Mutations in an antibody Fv against an Arthrobacter ESAT-6-like protein

The antibody Fv covered a largely helical surface of an ESAT-6-like protein from Arthrobacter, where arginines and acidic residues lay among aliphatic side chains. All structures and binding outcomes described here came from computation, not measurement.

Target sequence: MAAAEGTFDPAICAPHGFEVHDLARRVAQCADEADGVLSQLGRLLMEQWQSPAGDAYRRTLAVHMGSLRNARDALQEASAVVTRHAMELAAVTRRGF

Starting design: VH: EVQLVESGGGLVQPGGSLRLSCAASGFTLSDYRMHWVRQAPGKGLEWVASIRTRFGTTYYADSVKGRFTISADTSKNTAYLQMNSLRAEDTAVYYCARRDYDESDGPVVGLGYWGQGTLVTVSS VL: DIQMTQSPSSLSASVGDRVTITCRASQSINIDLAWYQQKPGKAPKLLIYSFLILQSGVPSRFSGSRSGTDFTLTISSLQPEDFATYYCQQDRSYPYTFGQGTKVEIK

Numbering ran sequentially along each chain and followed no antibody scheme. At the start, the light chain lay over target D35, L38, L45, M65 and R69, while the heavy chain reached from target G66 to E77. Each design was compared with the parent sequence, meaning the best one up to that point.

The binder bearing T to H at heavy-chain position 57 was predicted to perform like the parent sequence. In CDR-H2, the threonine had only grazed target E77, whereas the histidine rested against target V81. This peripheral contact apparently added little, and the mutation was not kept.

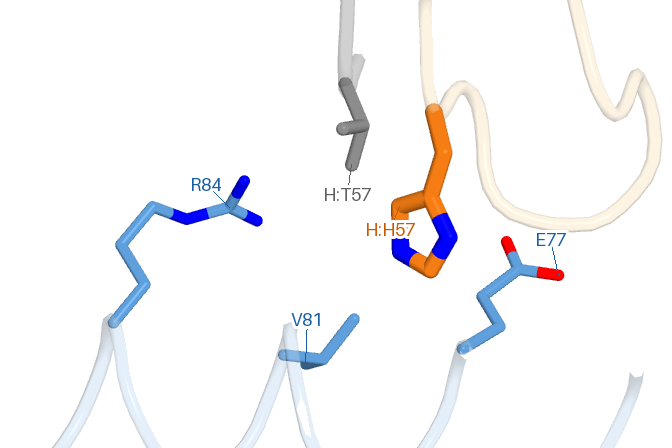
Heavy-chain T to H at position 57 beside target E77, V81 and R84, with the old side chain gray, the new one orange and target residues blue. Throughout, dashed lines are the polar contacts of just the one model drawn; a bond that most other predictions lack is treated as absent in the text.

In the modelled complex, the variant with D to I at light-chain position 32 bound far less favorably than the parent sequence. The CDR-L1 aspartate had formed salt bridges with target R69 and R72, and the variant could not be placed reliably. A hydrocarbon side chain probably left those arginines without a polar partner. The aspartate stayed.

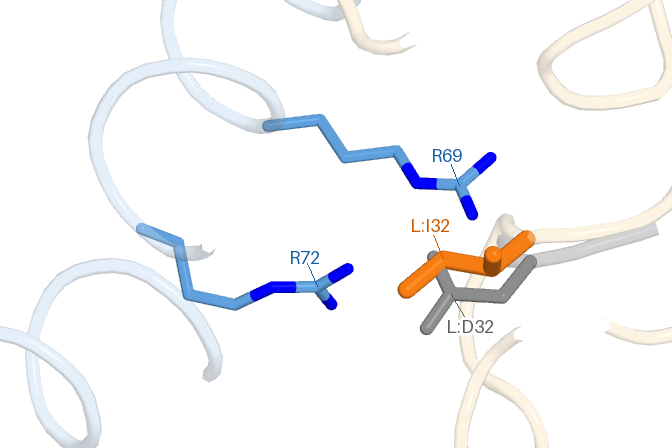
Light-chain D to I at position 32, laid onto the parent pose beside target R69 and R72.

For V to G at both heavy-chain positions 108 and 109, the predicted binding verdict was neutral. In CDR-H3, position 108 went from brushing target N70 to making a backbone hydrogen bond with it. Position 109 lost most of its contact with target R69, and light-chain D32 stopped packing there too. Gain and loss may have cancelled, and neither glycine was kept.

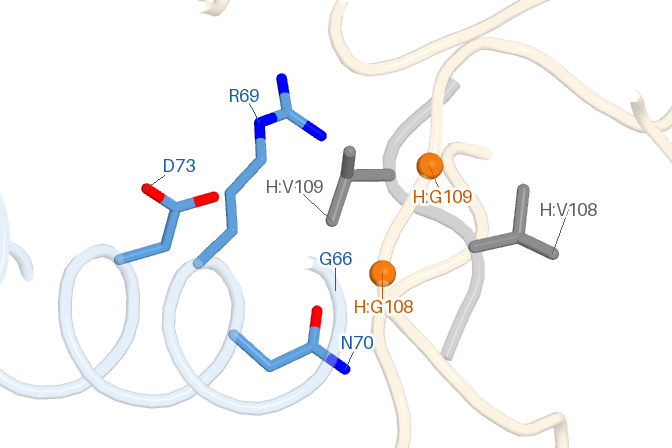
Heavy-chain V to G at positions 108 and 109, with target G66, R69, N70 and D73.

The design carrying L to V at light-chain position 33 matched the parent sequence in predicted binding. Neither side chain at this CDR-L1 position made lasting contact with the target, which probably explained the indifference. The leucine was retained.

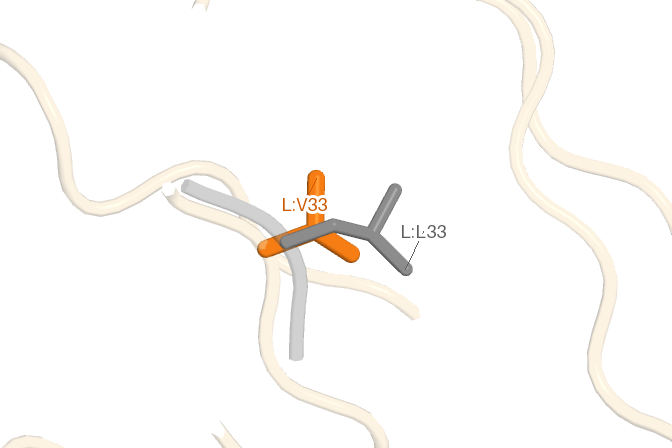
Light-chain L to V at position 33, with no target residue near enough to draw.

Modelled with the target, the variant combining P to T at heavy-chain position 107 and L to R at light-chain position 52 bound about as favorably as the parent sequence. The CDR-H3 proline had covered target G66, S67 and N70, while the threonine met V63 instead. In CDR-L2, the arginine kept the leucine's contact with target L45 and added a salt bridge to E47. The new contacts brought no net benefit, and the pair was set aside.

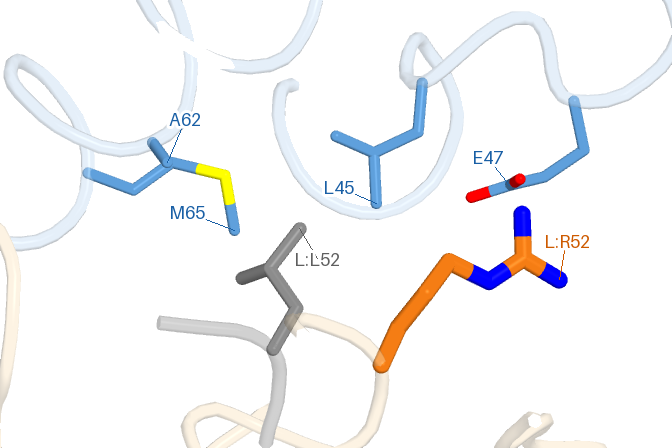
Light-chain L to R at position 52, with target L45, E47, A62 and M65.

For D to R at light-chain position 32 together with D to Y at light-chain position 91, the computed verdict was unfavorable. Both aspartates, in CDR-L1 and CDR-L3, had formed salt bridges with target R69. No dependable pose emerged, but removing both acids and putting a positive charge near target R69 and R72 plausibly caused repulsion. Both mutations were dropped.

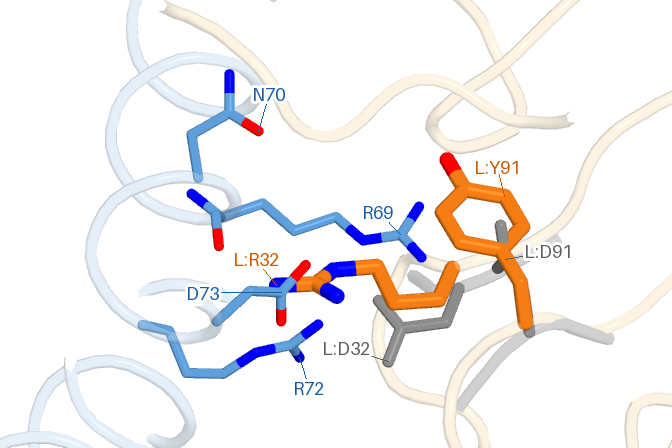
Light-chain D to R at position 32 and D to Y at position 91, laid onto the parent pose near target R69 and R72.

The binder bearing P to M at heavy-chain position 107 and N to Y at light-chain position 30 was predicted to fall far short of the parent sequence. The proline had lain against the target helix around G66, and the CDR-L1 asparagine had hydrogen-bonded to the side chain and backbone of target D35. The variant's placement was uncertain, and neither mutation could be blamed alone. Both were discarded.

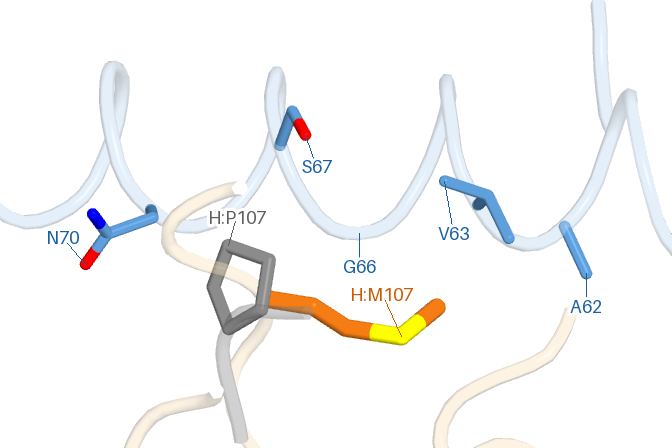
Heavy-chain P to M at position 107, with target V63, G66, S67 and N70.

In the computed complex, the variant with I to R at light-chain position 31 bound far less favorably than the parent sequence. The CDR-L1 isoleucine had nestled against target L38 and M65. The arginine variant gave no trustworthy pose, but a long, charged side chain probably suited this hydrophobic patch poorly. The isoleucine stayed.

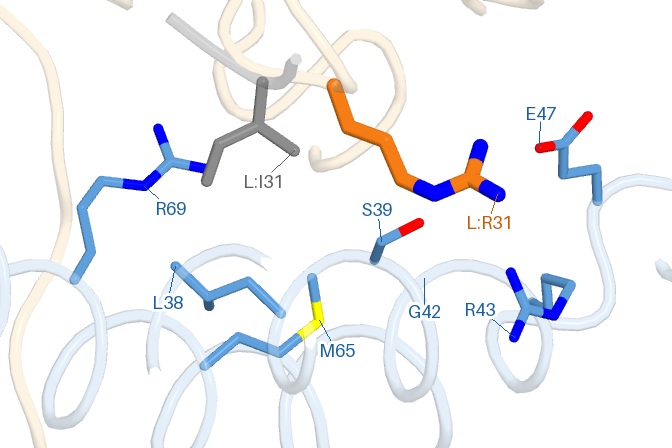
Light-chain I to R at position 31, with target residues including L38, R43, M65 and R69.

For L to M at light-chain position 52, the predicted verdict was favorable. The leucine had touched target L45, and the methionine held that contact while also reaching R58. Its longer, flexible side chain may have spanned the two more easily. Elsewhere, heavy-chain Y101 and P107 gained packing against target N70 and V63, respectively. This design became the parent sequence.

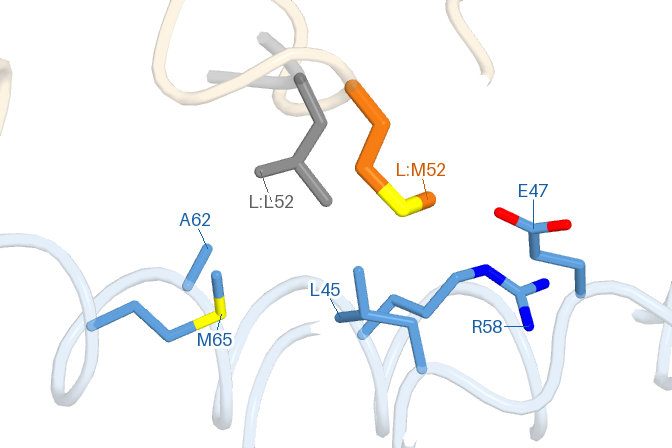
Light-chain L to M at position 52, with target L45, E47 and R58.

The binder bearing V to N at heavy-chain position 109 underperformed the parent sequence in the predictions. The valine had contacted target G66 and R69, but the asparagine retained only R69, and the newly gained contacts of heavy-chain Y101 and P107 disappeared. The amide may have unsettled the seating of CDR-H3 without earning a hydrogen bond in return. It was not kept.

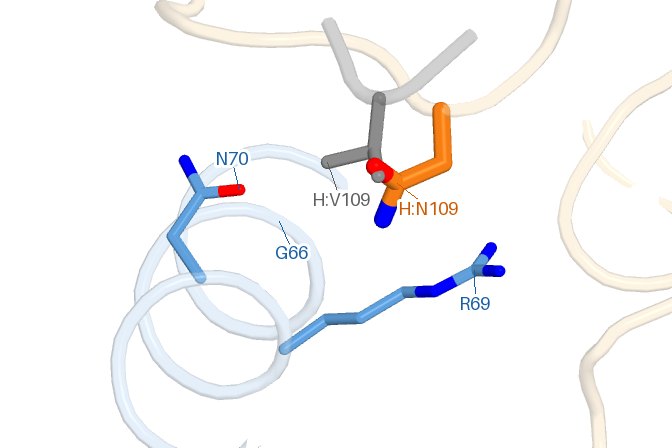
Heavy-chain V to N at position 109, with target G66, R69 and N70.

As modelled, the variant with F to Y at light-chain position 51 and D to P at light-chain position 91 bound about as well as the parent sequence. The CDR-L2 ring stayed on target L45 but left G42, and position 91 exchanged its salt bridge with target R69 for a backbone hydrogen bond. The pose shifted, bringing heavy-chain F55 onto target E77 and V81 while heavy-chain R99 lost its salt bridge to target D73. The acid at position 91 thus seemed replaceable here, though neither mutation was adopted.

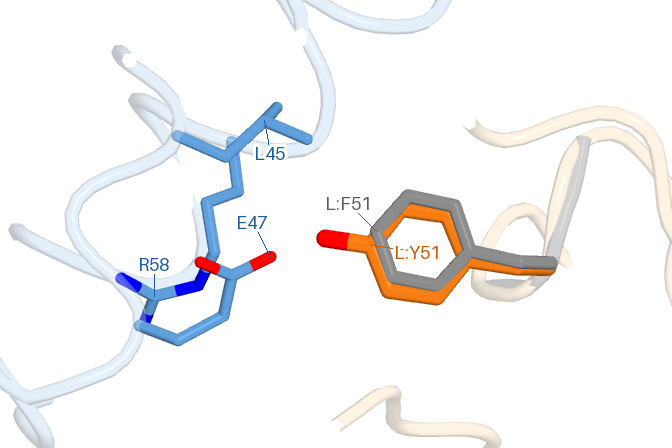
Light-chain F to Y at position 51 near target L45, E47 and R58, with the old binder laid onto the new pose.

For D to T at light-chain position 32, the computed verdict was unfavorable. The threonine still leaned on target R69, but the salt bridges to R69 and R72 were gone, and light-chain N30 lost its hydrogen bonds to target D35. A short, branched side chain probably could not present its polar group to the arginines. The parent sequence stood.

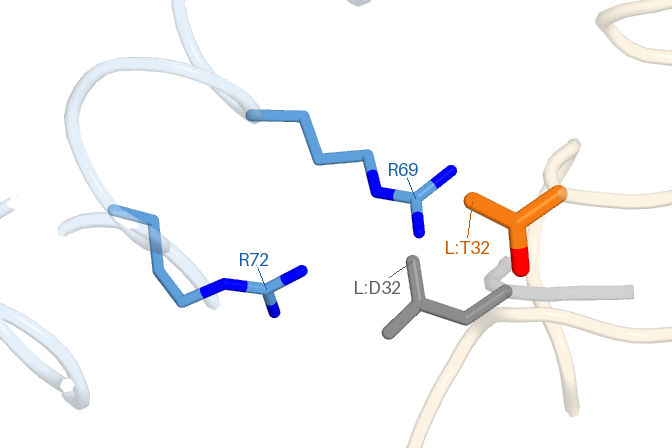
Light-chain D to T at position 32, with target R69 and R72.

The binder bearing V to Y at heavy-chain position 109 and D to N at light-chain position 32 was predicted to outperform the parent sequence. The tyrosine preserved packing against target G66 and R69 and added hydrogen bonds to the target backbone at G66 and N70. The asparagine replaced the aspartate's salt bridges with a hydrogen bond to target R69, and removed a negative charge that had sat close to target D35. Staying polar without that repulsion may have helped, although the two mutations could not be credited separately.

The pose also moved. Heavy-chain F55 settled on target E77 and V81, and heavy-chain D105 on target V63, while heavy-chain R33 and R99 lost their salt bridges to target E77 and D73. Both mutations were carried forward.

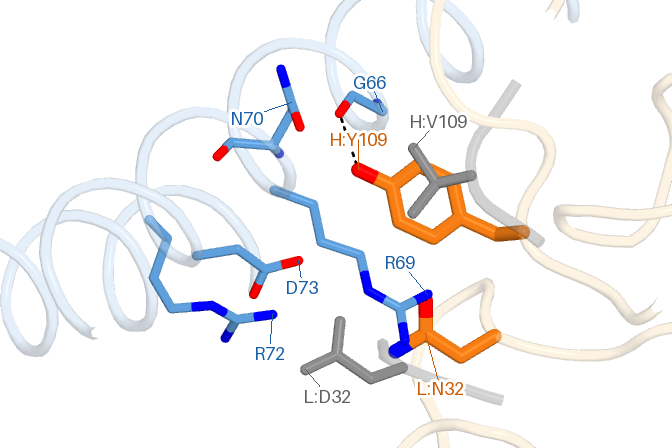
Heavy-chain V to Y at position 109 and light-chain D to N at position 32, with target G66, R69, N70 and R72.

In the modelled complex, the variant with Y to T at heavy-chain position 109 and M to L at light-chain position 52 bound about as favorably as the parent sequence. The threonine gave up the tyrosine's hydrogen bonds and scarcely reached target G66. The leucine lay against target R58 and R59, just as the methionine had in the shifted pose. Heavy-chain R33 regained target E77 and heavy-chain R99 hydrogen-bonded to target N70, which may have compensated. Neither mutation was kept.

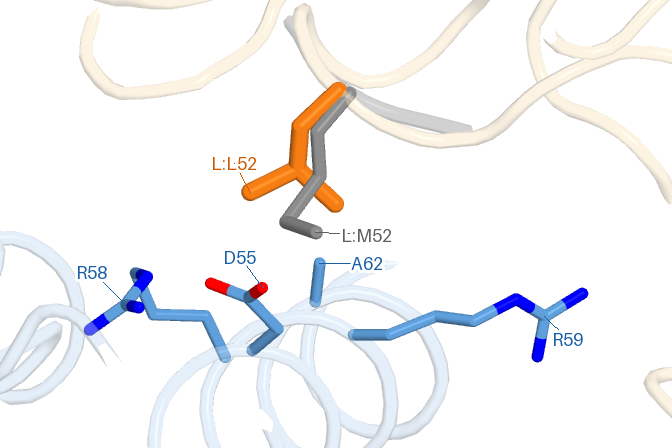
Light-chain M to L at position 52, with target D55, R58, R59 and A62.

For Y to V at heavy-chain position 109 with I to N at light-chain position 53, the predicted verdict was unfavorable. The valine only skimmed the residues that the tyrosine had held, and the CDR-L2 asparagine largely lost the isoleucine's packing against target R59, A62 and V63. Heavy-chain R33 and R99 recovered salt bridges, but CDR-H3 lost other packing. Since losing the tyrosine had been tolerated in the previous design, the isoleucine was a plausible cause, though it was never changed alone. The pair was dropped.

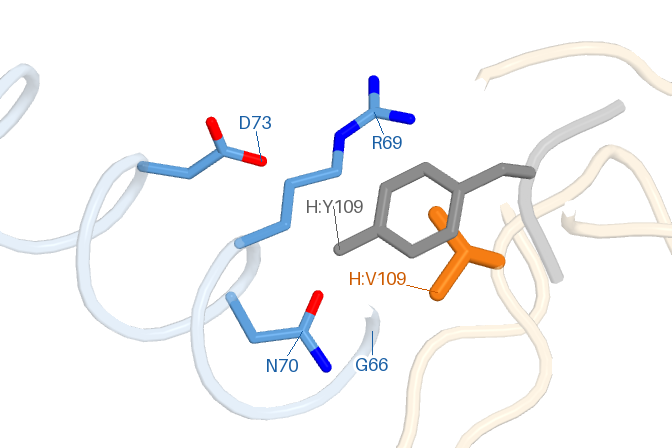
Heavy-chain Y to V at position 109, with target G66, R69, N70 and D73.

The binder bearing R to F at heavy-chain position 52 and F to T at heavy-chain position 55 outperformed the parent sequence in predicted binding. In CDR-H2, the arginine had made only glancing contact with target Q76, whereas the new phenylalanine lay against E77. The threonine maintained the old ring's contacts with target E77 and V81 and added a backbone hydrogen bond to R84. Heavy-chain R33 also regained its salt bridge to target E77. Relocating the aromatic bulk may have seated the loop better, and both mutations were kept.

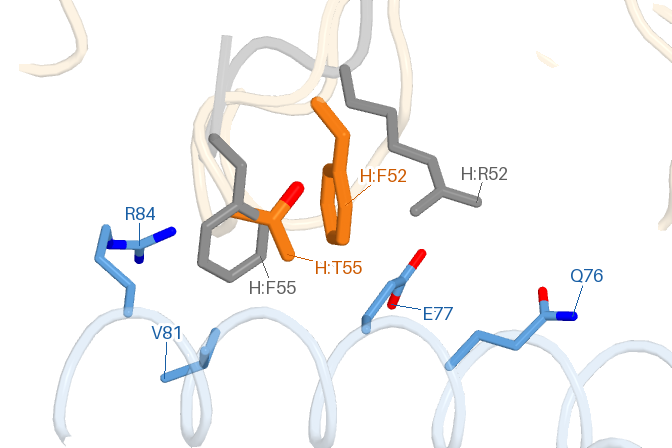
Heavy-chain R to F at position 52 and F to T at position 55, with target Q76, E77, V81 and R84.

That design was the best overall and was predicted to bind far better than the start, with moderate confidence in its modelled interface. It carried heavy-chain F52, T55 and Y109 and light-chain N32 and M52.

Final design: VH: EVQLVESGGGLVQPGGSLRLSCAASGFTLSDYRMHWVRQAPGKGLEWVASIFTRTGTTYYADSVKGRFTISADTSKNTAYLQMNSLRAEDTAVYYCARRDYDESDGPVYGLGYWGQGTLVTVSS VL: DIQMTQSPSSLSASVGDRVTITCRASQSININLAWYQQKPGKAPKLLIYSFMILQSGVPSRFSGSRSGTDFTLTISSLQPEDFATYYCQQDRSYPYTFGQGTKVEIK

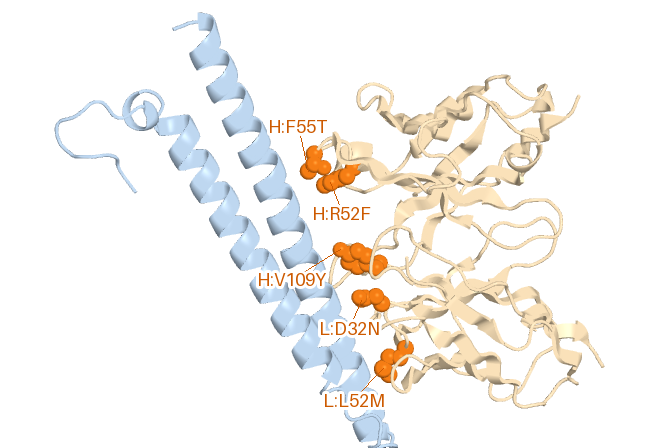
The whole final complex, with the target pale blue, the binder pale orange and side chains that differ from the start as orange spheres.

The predictions favored a binder that gave target R69 polar partners and flanked them with hydrophobic packing. Light-chain position 32 suited aspartate or, alongside heavy-chain Y109, asparagine, while the salt bridge from light-chain D91 appeared more negotiable. Nonpolar side chains were favored at light-chain positions 31, 52 and 53, against the target helix from R58 to M65, with an aromatic ring at light-chain position 51 on target L45. In the heavy chain, the preferred arrangement put Y109 against target R69, R33 beside target D73 and E77, and the F52 and T55 pair along target E77, V81 and R84.

The predictions argued against isoleucine or threonine at light-chain position 32, arginine at light-chain position 31 and asparagine at heavy-chain position 109. They also disfavored light-chain R32 with light-chain Y91, heavy-chain M107 with light-chain Y30, and heavy-chain V109 with light-chain N53.